# Designing an antibody Fv against Clostridium LexA

Target, the transcriptional repressor LexA from Clostridium (possibly a single domain): MEDLSYIPVYNEIAAGNPILINDLLADNYLLPKSWIRGSSNIFMLKIKGDSMINKNINDGDYVLINKQNFASIGDIVAVDIEGEATLKTYKIKDNKISLMPENDKYEPIILDENEFDIIGIAVGLIKN

Starting Fv, numbered sequentially along each chain: VH: EVQLVQSGAEVKKPGSSVKVSCKASGYAISRNFVHWVRQAPGQSLEWIGYISPGLGLLDYNQKFKNRATLTVDNPTNTAYMELSSLRSEDTAFYYCVNTKGNLGYWGQGTLVTVSS VL: DIQLTQSPSTLSASVGDRVTITCRASESSTNVNPDHLTWFQQKPGKAPKLLMYAARLLYSGVPSRFSGSGSGTEFTLTISSLQPDDFATYYCQQPYKNRLSFGQGTKVEVK

Predicted structure:
């Protein structure tokens, strides 16, 4: 029998502090620990909108986020930009950060290193 | 402009405690990770721990787990590192480091001298 | 935890020399392409300064004579033509599960 873990699900990431607050808690999801590779720093974000559709992340889907302050090129990051939290693909172009929406109708966000904070990276997707 | 300004140098006796402050400006310190790193004179950098109040995370290097306490005071936008049961080998520069800008923002350092 | 080993520990060089510093990580099991290796420069009495991140990207304001390369467990920092301002100690750093690991440092000193 596989061990299970409760994973909190949030409708959104708060602009203030704390970032993960009970008012935004939508549910708890029970997942096998093997799916999260033993990580204890996981939460789920219920996706609103269409900015990541080219990565098969649609409105109403759940994305598993590992809480961390760093990313590799190509990671889907949960980022805080001036108090607004969003999902983007982490890219670097010409020694600058380019945060790419995965939808052709949106433009990349070009930022200096000090204009955003990484909250975590996407490590899983649950289609709803 | 992002800046981290630390409290001044301290001279302490063995067995006492020190609390180093790190005041941030230009961003809300609690929205990401604050790392604490120390460096004894002439030695390498040594990671102490981090705190992320916004994400509810706190972790310590095992070496410091029973003696170090990391906190953040949101109203003053200030992080603190307290180290107890001081020994002479705790003499070092103590730095706060912000993860904003890929660890590009360091405090100026606080020299803590522990002498009998 | 990741252990980072730098070589050499000390390097004597002259202005104009090409300098190469190596950083070896004890493990890369969590990173298929470990682009998150960081290089710092430190002068006596000063806080470390960020030089490079993502193994190969220059931080803002860093001269182009600095370059980085590597993948997996082996990384290099190169200074193409050493300048007087470059005599310093250099550290590599890599995160693992939000913890920071630092190399032991490489001191670049006047020959």
């Amino acid at each position: 029998m596989e061990d299970l873990s409760y994973i909190p699900v949030y409708n959104e990431i708060a602009a203030g502090n704390p970032i993960l607050i009970n008012d935004l808690l939508a549910d708890n999801y029970l997942l096998p620990k093997s799916w999260i590779r033993g990580s204890s720093n996981i939460f789920m974000l219920k996706i609103k909108g269409d900015s990541m559709i080219n990565k098969n992340i649609n409105d109403g889907d759940y994305v598993l986020i590992n809480k961390q302050n760093f990313a590799s090129i190509g990671d889907i990051v949960a980022v805080d930009i001036e108090g607004e939290a969003t999902l983007k693909t982490y890219k670097i172009k010409d020694n600058k950060i380019s945060l790419m929406p995965e939808n052709d109708k949106y433009e990349p966000i070009i930022l200096d290193e000090n204009e955003f904070d990484i909250i975590g990276i996407a490590v899983g997707l649950i289609k709803n | 402009e992002v800046q981290l300004v630390q409290s001044g140098a301290e001279v302490k006796k063995p067995g006492s405690s020190v609390k180093v402050s790190c005041k941030a400006s230009g961003y809300a310190i609690s929205r990401n990770f604050v790392h604490w790193v120390r460096q004894a004179p002439g030695q390498s950098l040594e990671w102490i721990g981090y705190i992320s109040p916004g994400l509810g995370l706190l972790d310590y290097n095992q070496k410091f787990k029973n003696r170090a306490t990391l906190t953040v005071d949101n109203p003053t936008n200030t992080a603190y590192m307290e180290l107890s049961s001081l020994r002479s080998e705790d003499t070092a520069f103590y730095y706060c480091v912000n993860t904003k800008g890929n660890l590009g923002y360091w405090g100026q350092g606080t020299l803590v001298t522990v002498s009998s | 935890d990741i252990q980072l080993t730098q070589s050499p520990s000390t390097l004597s060089a002259s202005v104009g020399d090409r300098v190469t510093i190596t950083c070896r990580a004890s493990e890369s099991s969590t990173n298929v392409n470990p682009d998150h290796l960081t290089w710092f420069q430190q002068k006596p009495g000063k806080a470390p300064k960020l030089l490079m991140y993502a193994a190969r990207l220059l931080y803002s304001g860093v001269p182009s004579r600095f370059s980085g390369s590597g993948s997996g467990t082996e990384f290099t920092l190169t200074i193409s033509s050493l300048q007087p301002d470059d005599f310093a100690t250099y550290y590599c750093q890599q995160p693992y599960k939000n913890r920071l690991s630092f190399g032991q440092g490489t001191k670049v000193e006047v020959k």

The structures and binding effects described here may be plausible, but all are computed rather than measured.

## Step 1

Q: What is the predicted verdict on light P34K with light H36N: tighter, looser or the same binding?

A: Tighter. In CDR-L1, Pro34 has no steady contact, whereas Lys34 grazes the target's Ser72 and Asp75. His36 packs on target Phe70, while the smaller Asn36 lightly touches Phe70, Ala71 and Ser72. Polar side chains may suit this loop, though such faint contacts explain little. This design becomes the template, on which further substitutions are made.

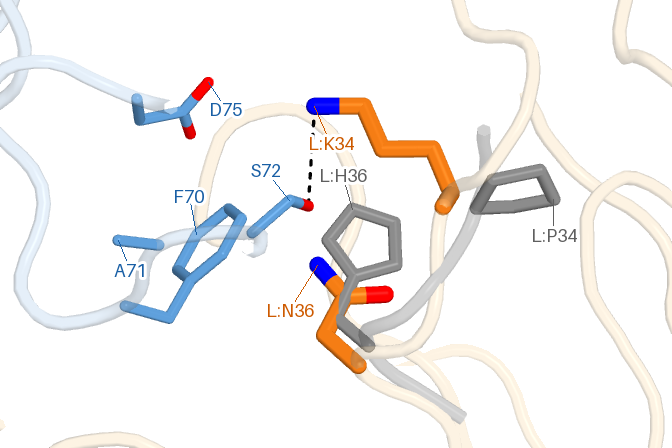
Light H36N and P34K beside target Phe70, Ala71, Ser72 and Asp75, with old side chains gray, new ones orange and target residues blue. Only one of the repeated predictions is pictured each time, with dashes for its possible hydrogen bonds; the description keeps to bonds found in a majority of the models.

## Step 2

Q: Are heavy F33Q and light D35F predicted to hurt the interaction?

A: Yes, severely. Heavy Phe33 in CDR-H1 packs on target Gln68 and Asn69; Gln33 instead hydrogen-bonds to the Asn69 backbone and packs on Asn69 and Phe70. Light Asp35 rests against target Ile73, but Phe35 finds no steady partner. The pose shifts, and heavy Arg31 loses its salt bridge to target Asp80. Either substitution could be responsible, and neither is kept.

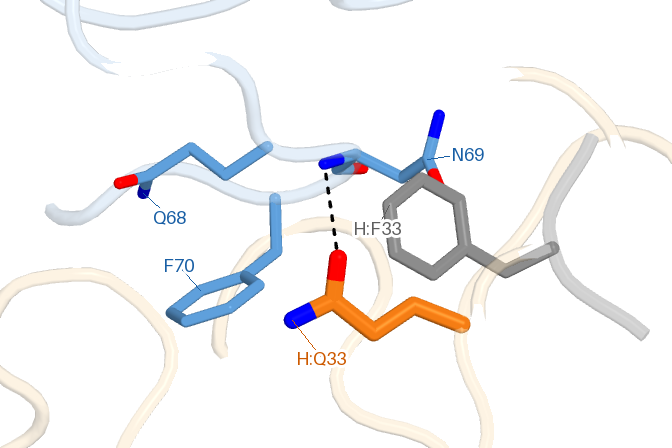
Heavy F33Q with target Gln68, Asn69 and Phe70.

## Step 3

Q: Do heavy F33L and G101A improve the predicted affinity?

A: No, it drops. Leu33 contacts target Asn69 but no longer covers Gln68. In CDR-H3, Gly101 forms a backbone-to-backbone hydrogen bond with Asn69, which Ala101 gives up to pack on target Glu113 and Asn114. Heavy Thr99 also loses its backbone bond to Asn69. A looser hold on this target loop may be the cost. The template stands.

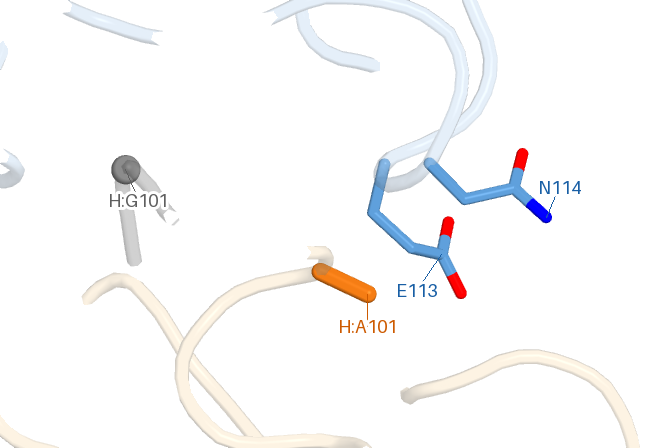
Heavy G101A near target Glu113 and Asn114, with the old binder laid onto the new pose.

## Step 4

Q: With heavy K100R and light P95Q, is modelled binding tighter, looser or the same?

A: About the same. In CDR-H3, Arg100 preserves Lys100's salt bridge to target Asp117 and its contacts with Asn114, losing the bond to the Phe116 backbone. In CDR-L3, Gln95 packs on target Phe70 as Pro95 does. Either positive side chain seems able to serve Asp117. The template is unchanged.

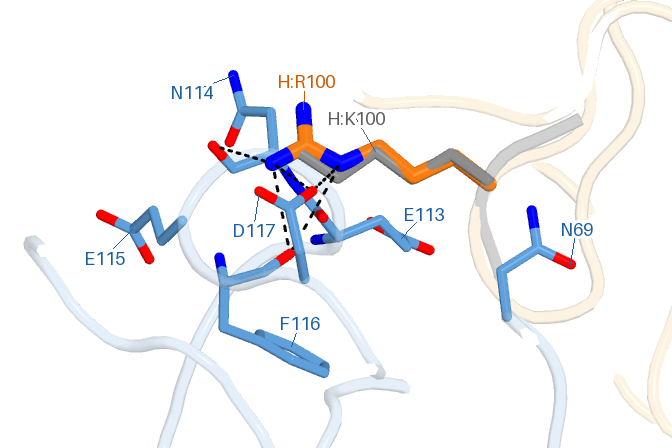
Heavy K100R with target Asn114, Phe116 and Asp117.

## Step 5

Q: Are heavy L57A and T99D expected to harm binding?

A: Yes, greatly. Leu57 in CDR-H2 packs on target Lys67, while the short Ala57 only brushes Asn41. In CDR-H3, Asp99 keeps Thr99's backbone bond to target Asn69 but loses the side-chain bond. Heavy Asn102 and Leu103 also let go of target Tyr90 and Glu113, respectively. Lost packing and a new negative charge near an acidic patch could both contribute. The pair is dropped.

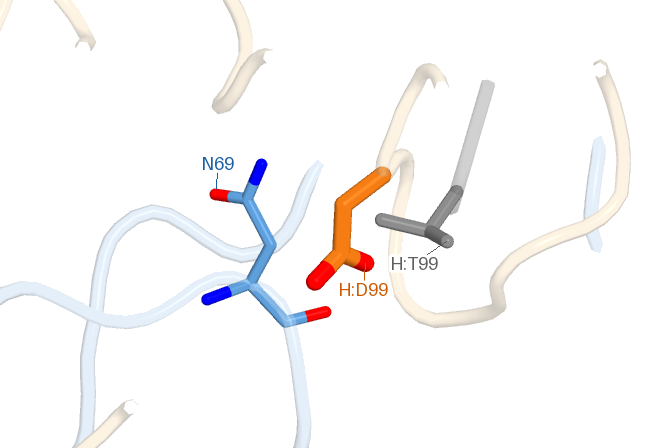
Heavy T99D with target Asn69.

## Step 6

Q: Does predicted affinity rise with heavy L57I and L103N?

A: No, it holds roughly steady. Ile57 keeps the packing on target Lys67 and adds Asn41, suggesting that another bulky aliphatic residue can do leucine's job. In CDR-H3, Asn103 lies against target Glu113 just as Leu103 does, so this contact apparently need not be hydrophobic. The template stays.

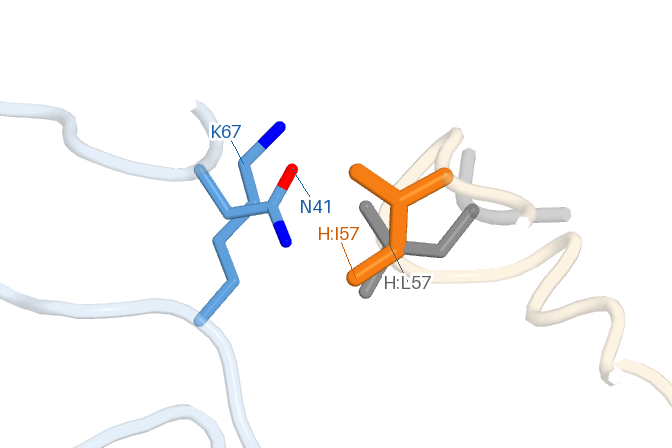
Heavy L57I with target Asn41 and Lys67.

## Step 7

Q: What is the computed verdict on heavy K100F with light P95F?

A: Looser. Heavy Phe100 packs on target Glu113 and Asn114, but its ring cannot reproduce lysine's salt bridge to Asp117 or its hydrogen bonds to the target backbone. Light Phe95 still packs on target Phe70. Since Arg100 is tolerated, the missing charge is the likelier cause, though the substitutions are not tested separately. Neither carries forward.

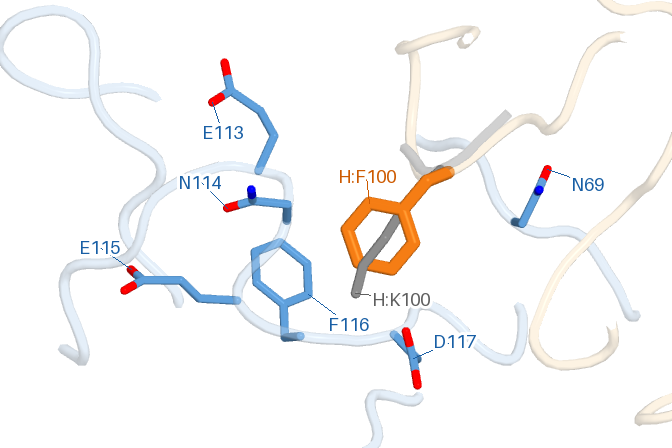
Heavy K100F with target Glu113, Asn114 and Asp117.

## Step 8

Q: Are heavy L55A and light Y53I likely to weaken the modelled interaction?

A: Yes, by a wide margin. Leu55 in CDR-H2 packs on target Ile19 and Lys67 and bonds to Lys67 through its backbone; Ala55 hardly reaches Lys67. Light framework Tyr53 only skims target Asn95 and Glu113, and Ile53 skims just Glu113. The larger change in contacts points to the loss of leucine's hydrophobic bulk. The template is retained.

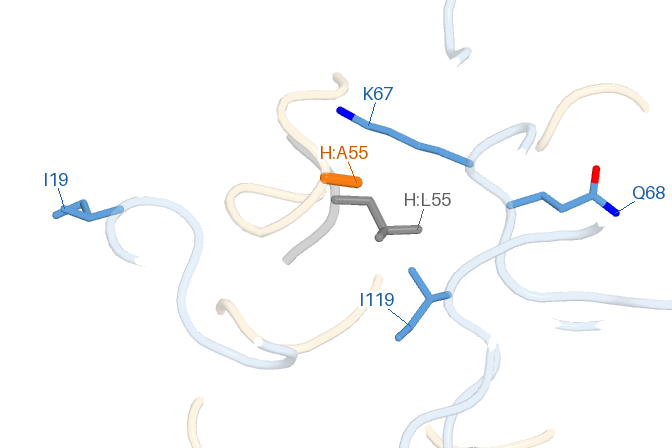
Heavy L55A with target Ile19, Lys67, Gln68 and Ile119.

## Step 9

Q: Do heavy P53L and light K34P raise the expected affinity?

A: No, it is about level. Heavy Pro53 in CDR-H2 grazes target Asn17 and Pro18, and Leu53 grazes only Pro18. Restoring light Pro34 removes lysine's faint contacts, while light Asn36 gains packing on target Phe70 and a bond to the Ala71 backbone. This hints that Asn36 matters more than Lys34 in step 1. The template still keeps both.

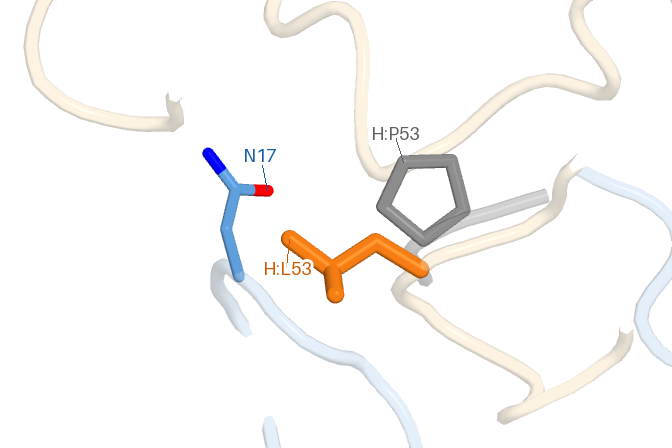
Heavy P53L beside target Asn17.

## Step 10

Q: Tighter, looser or the same: what is predicted for heavy R31V with light D35E?

A: Looser. Arg31 in CDR-H1 forms salt bridges with target Asp80 and Asp117 and bonds to the backbone of Ala15 and Gly16. Short, uncharged Val31 merely packs on Gly16. Light Glu35 touches target Ile73 less than Asp35 does, and CDR-H3 loses backbone bonds to target Asn69. The lost charge pairing is a plausible cause. Both substitutions are discarded.

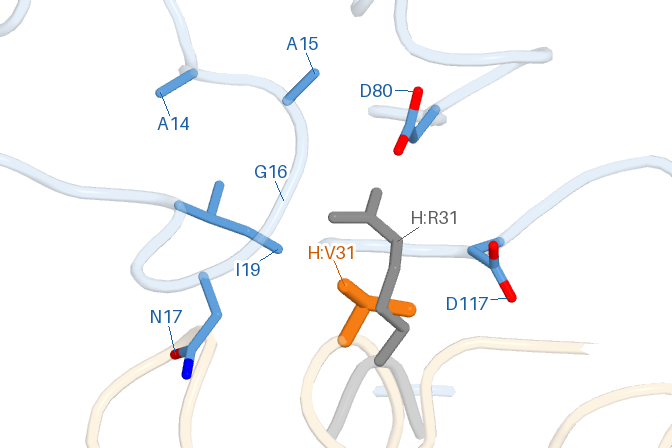
Heavy R31V with target Ala15, Gly16, Asp80 and Asp117.

## Step 11

Q: Would heavy N102Y and light P95D be expected to hurt the interaction?

A: Yes, badly. In CDR-H3, Tyr102 keeps Asn102's hydrogen bond to target Tyr90 but trades its backbone bond to Glu113 for packing. Heavy Thr99 and Gly101 lose their backbone bonds to target Asn69. Light Asp95 still meets target Phe70, now placing a charge against the ring. That mismatch, or tyrosine's bulk displacing CDR-H3, could explain the result. The template remains.

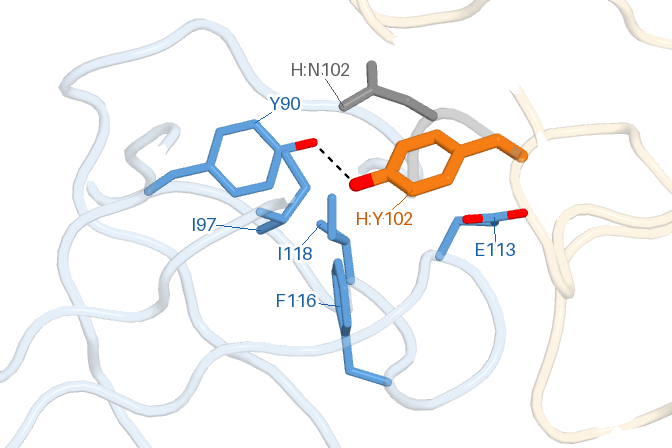
Heavy N102Y with target Tyr90 and Glu113, the old binder laid onto the new pose.

## Step 12

Q: Is computed affinity improved by heavy S30A and N32G?

A: No, it changes little. In CDR-H1, Ser30 packs on target Asn17, which Ala30 only brushes, and Gly32 gives up Asn32's slight contact with target Asp117. Heavy Arg31 also loses its bonds to the backbone of target Ala15 and Gly16, suggesting that these matter less than its salt bridges. The template is kept.

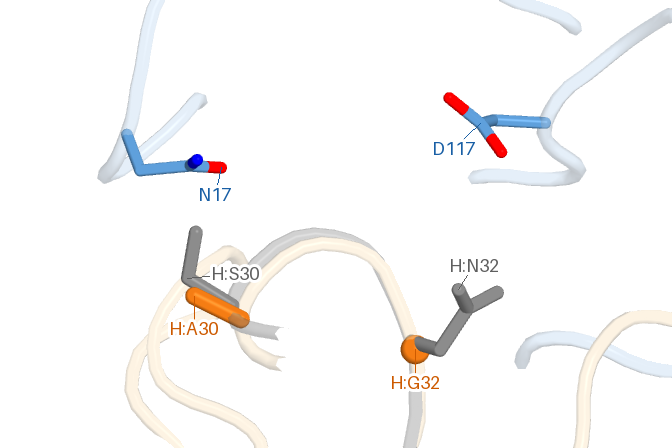
Heavy S30A and N32G with target Asn17 and Asp117.

## Step 13

Q: How does modelled binding fare with heavy L55S and L103H?

A: It is much looser. Ser55 still packs on target Lys67 but loses leucine's backbone bond to it and the packing on Ile19. Heavy Gly54 loses its backbone bond to Ile19 too. His103, like Leu103, rests on target Glu113. Together with step 8, this suggests that heavy position 55 needs a sizeable hydrophobic side chain, although neither step isolates it. The pair is set aside.

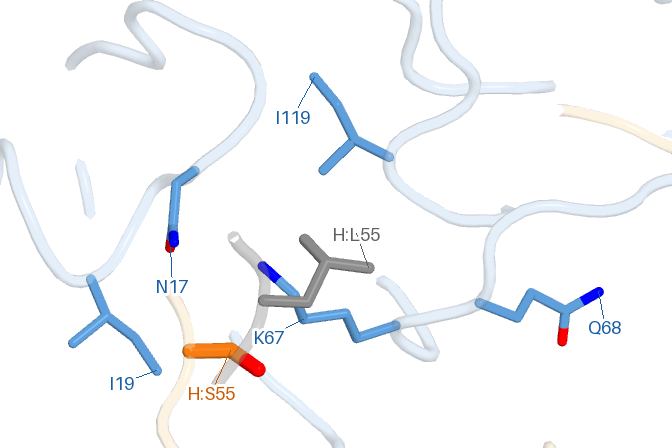
Heavy L55S with target Ile19, Lys67, Gln68 and Ile119.

## Step 14

Q: Are heavy G54F and light K97N predicted to hurt binding?

A: No, they should actually help. In CDR-H2, Phe54 lacks Gly54's backbone bond to target Asn17 but keeps the one to Ile19, and its ring packs on Ile19, Asp117 and Ile119. Heavy Leu55 gains packing on target Gln68. Light position 97 in CDR-L3 has no steady contact as either lysine or asparagine, so covering the isoleucines is the likelier source of the gain. This design becomes the template.

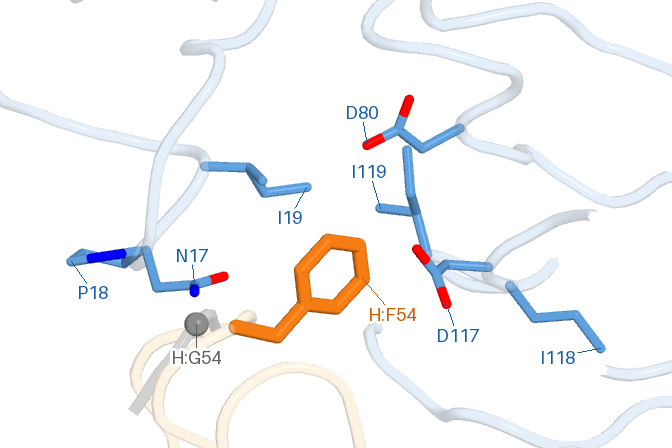
Heavy G54F with target Asn17, Ile19, Asp117 and Ile119.

## Step 15

Q: Do heavy P53V and G101N improve the predicted affinity?

A: No, it stays about the same. Val53, like Pro53, only grazes target Asn17 and Pro18. Asn101 preserves the backbone bond to target Asn69, unlike Ala101 in step 3, and adds bonds to the backbone of Glu113, Phe116 and Ile118. Light Asn36 meanwhile loses its bonds to target Ala71 and Ser72, perhaps offsetting the gain. The template stands.

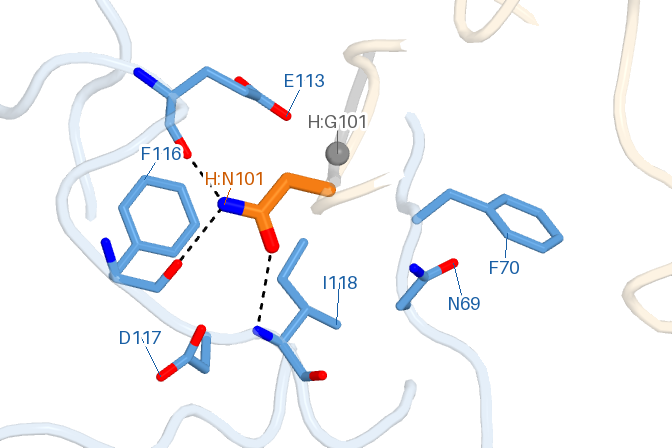
Heavy G101N with target Asn69, Glu113, Phe116 and Ile118.

## The best design

The step 14 design, carrying heavy G54F and light P34K, H36N and K97N, is best overall. It is predicted to bind far better than the start, with a confidently modelled interface.

Final sequence: VH: EVQLVQSGAEVKKPGSSVKVSCKASGYAISRNFVHWVRQAPGQSLEWIGYISPFLGLLDYNQKFKNRATLTVDNPTNTAYMELSSLRSEDTAFYYCVNTKGNLGYWGQGTLVTVSS VL: DIQLTQSPSTLSASVGDRVTITCRASESSTNVNKDNLTWFQQKPGKAPKLLMYAARLLYSGVPSRFSGSGSGTEFTLTISSLQPDDFATYYCQQPYNNRLSFGQGTKVEVK

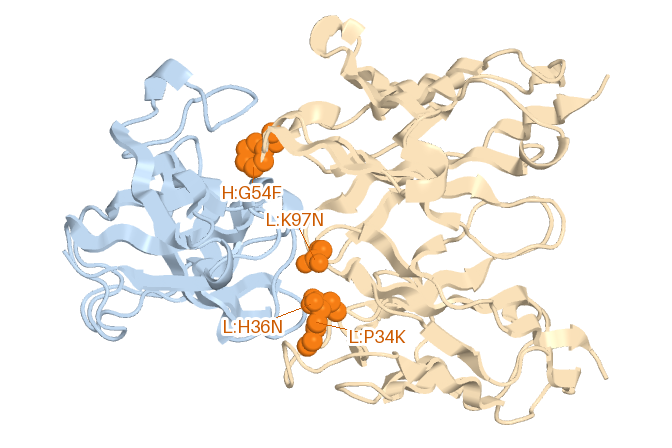
The final complex, with the target pale blue, the binder pale orange and side chains that differ from the start as orange spheres.

## What this target wants

The predictions favor hydrophobic bulk in CDR-H2: heavy Phe54 and Leu55 over target Ile19 and Ile119, and leucine or isoleucine at heavy 57 against Lys67. They also favor positive charge facing the target's aspartates, with heavy Arg31 reaching Asp80 and Asp117, and lysine or arginine at heavy 100 pairing with Asp117.

Around target residues 68 to 72, the preferred arrangement has heavy Phe33 packing on Gln68 and Asn69, heavy Thr99 and Gly101 bonding to Asn69, and light Asn36 and Pro95 against Phe70. Heavy Asn102 adds a bond to target Tyr90. Heavy 30, 32 and 53 appear more forgiving.

Because the substitutions come in pairs, individual blame is uncertain. Still, the predictions argue against shrinking heavy 55 or 57, replacing heavy Phe33, removing the charge at heavy 31 or 100, placing aspartate at heavy 99 or light 95, or enlarging heavy 102 to tyrosine.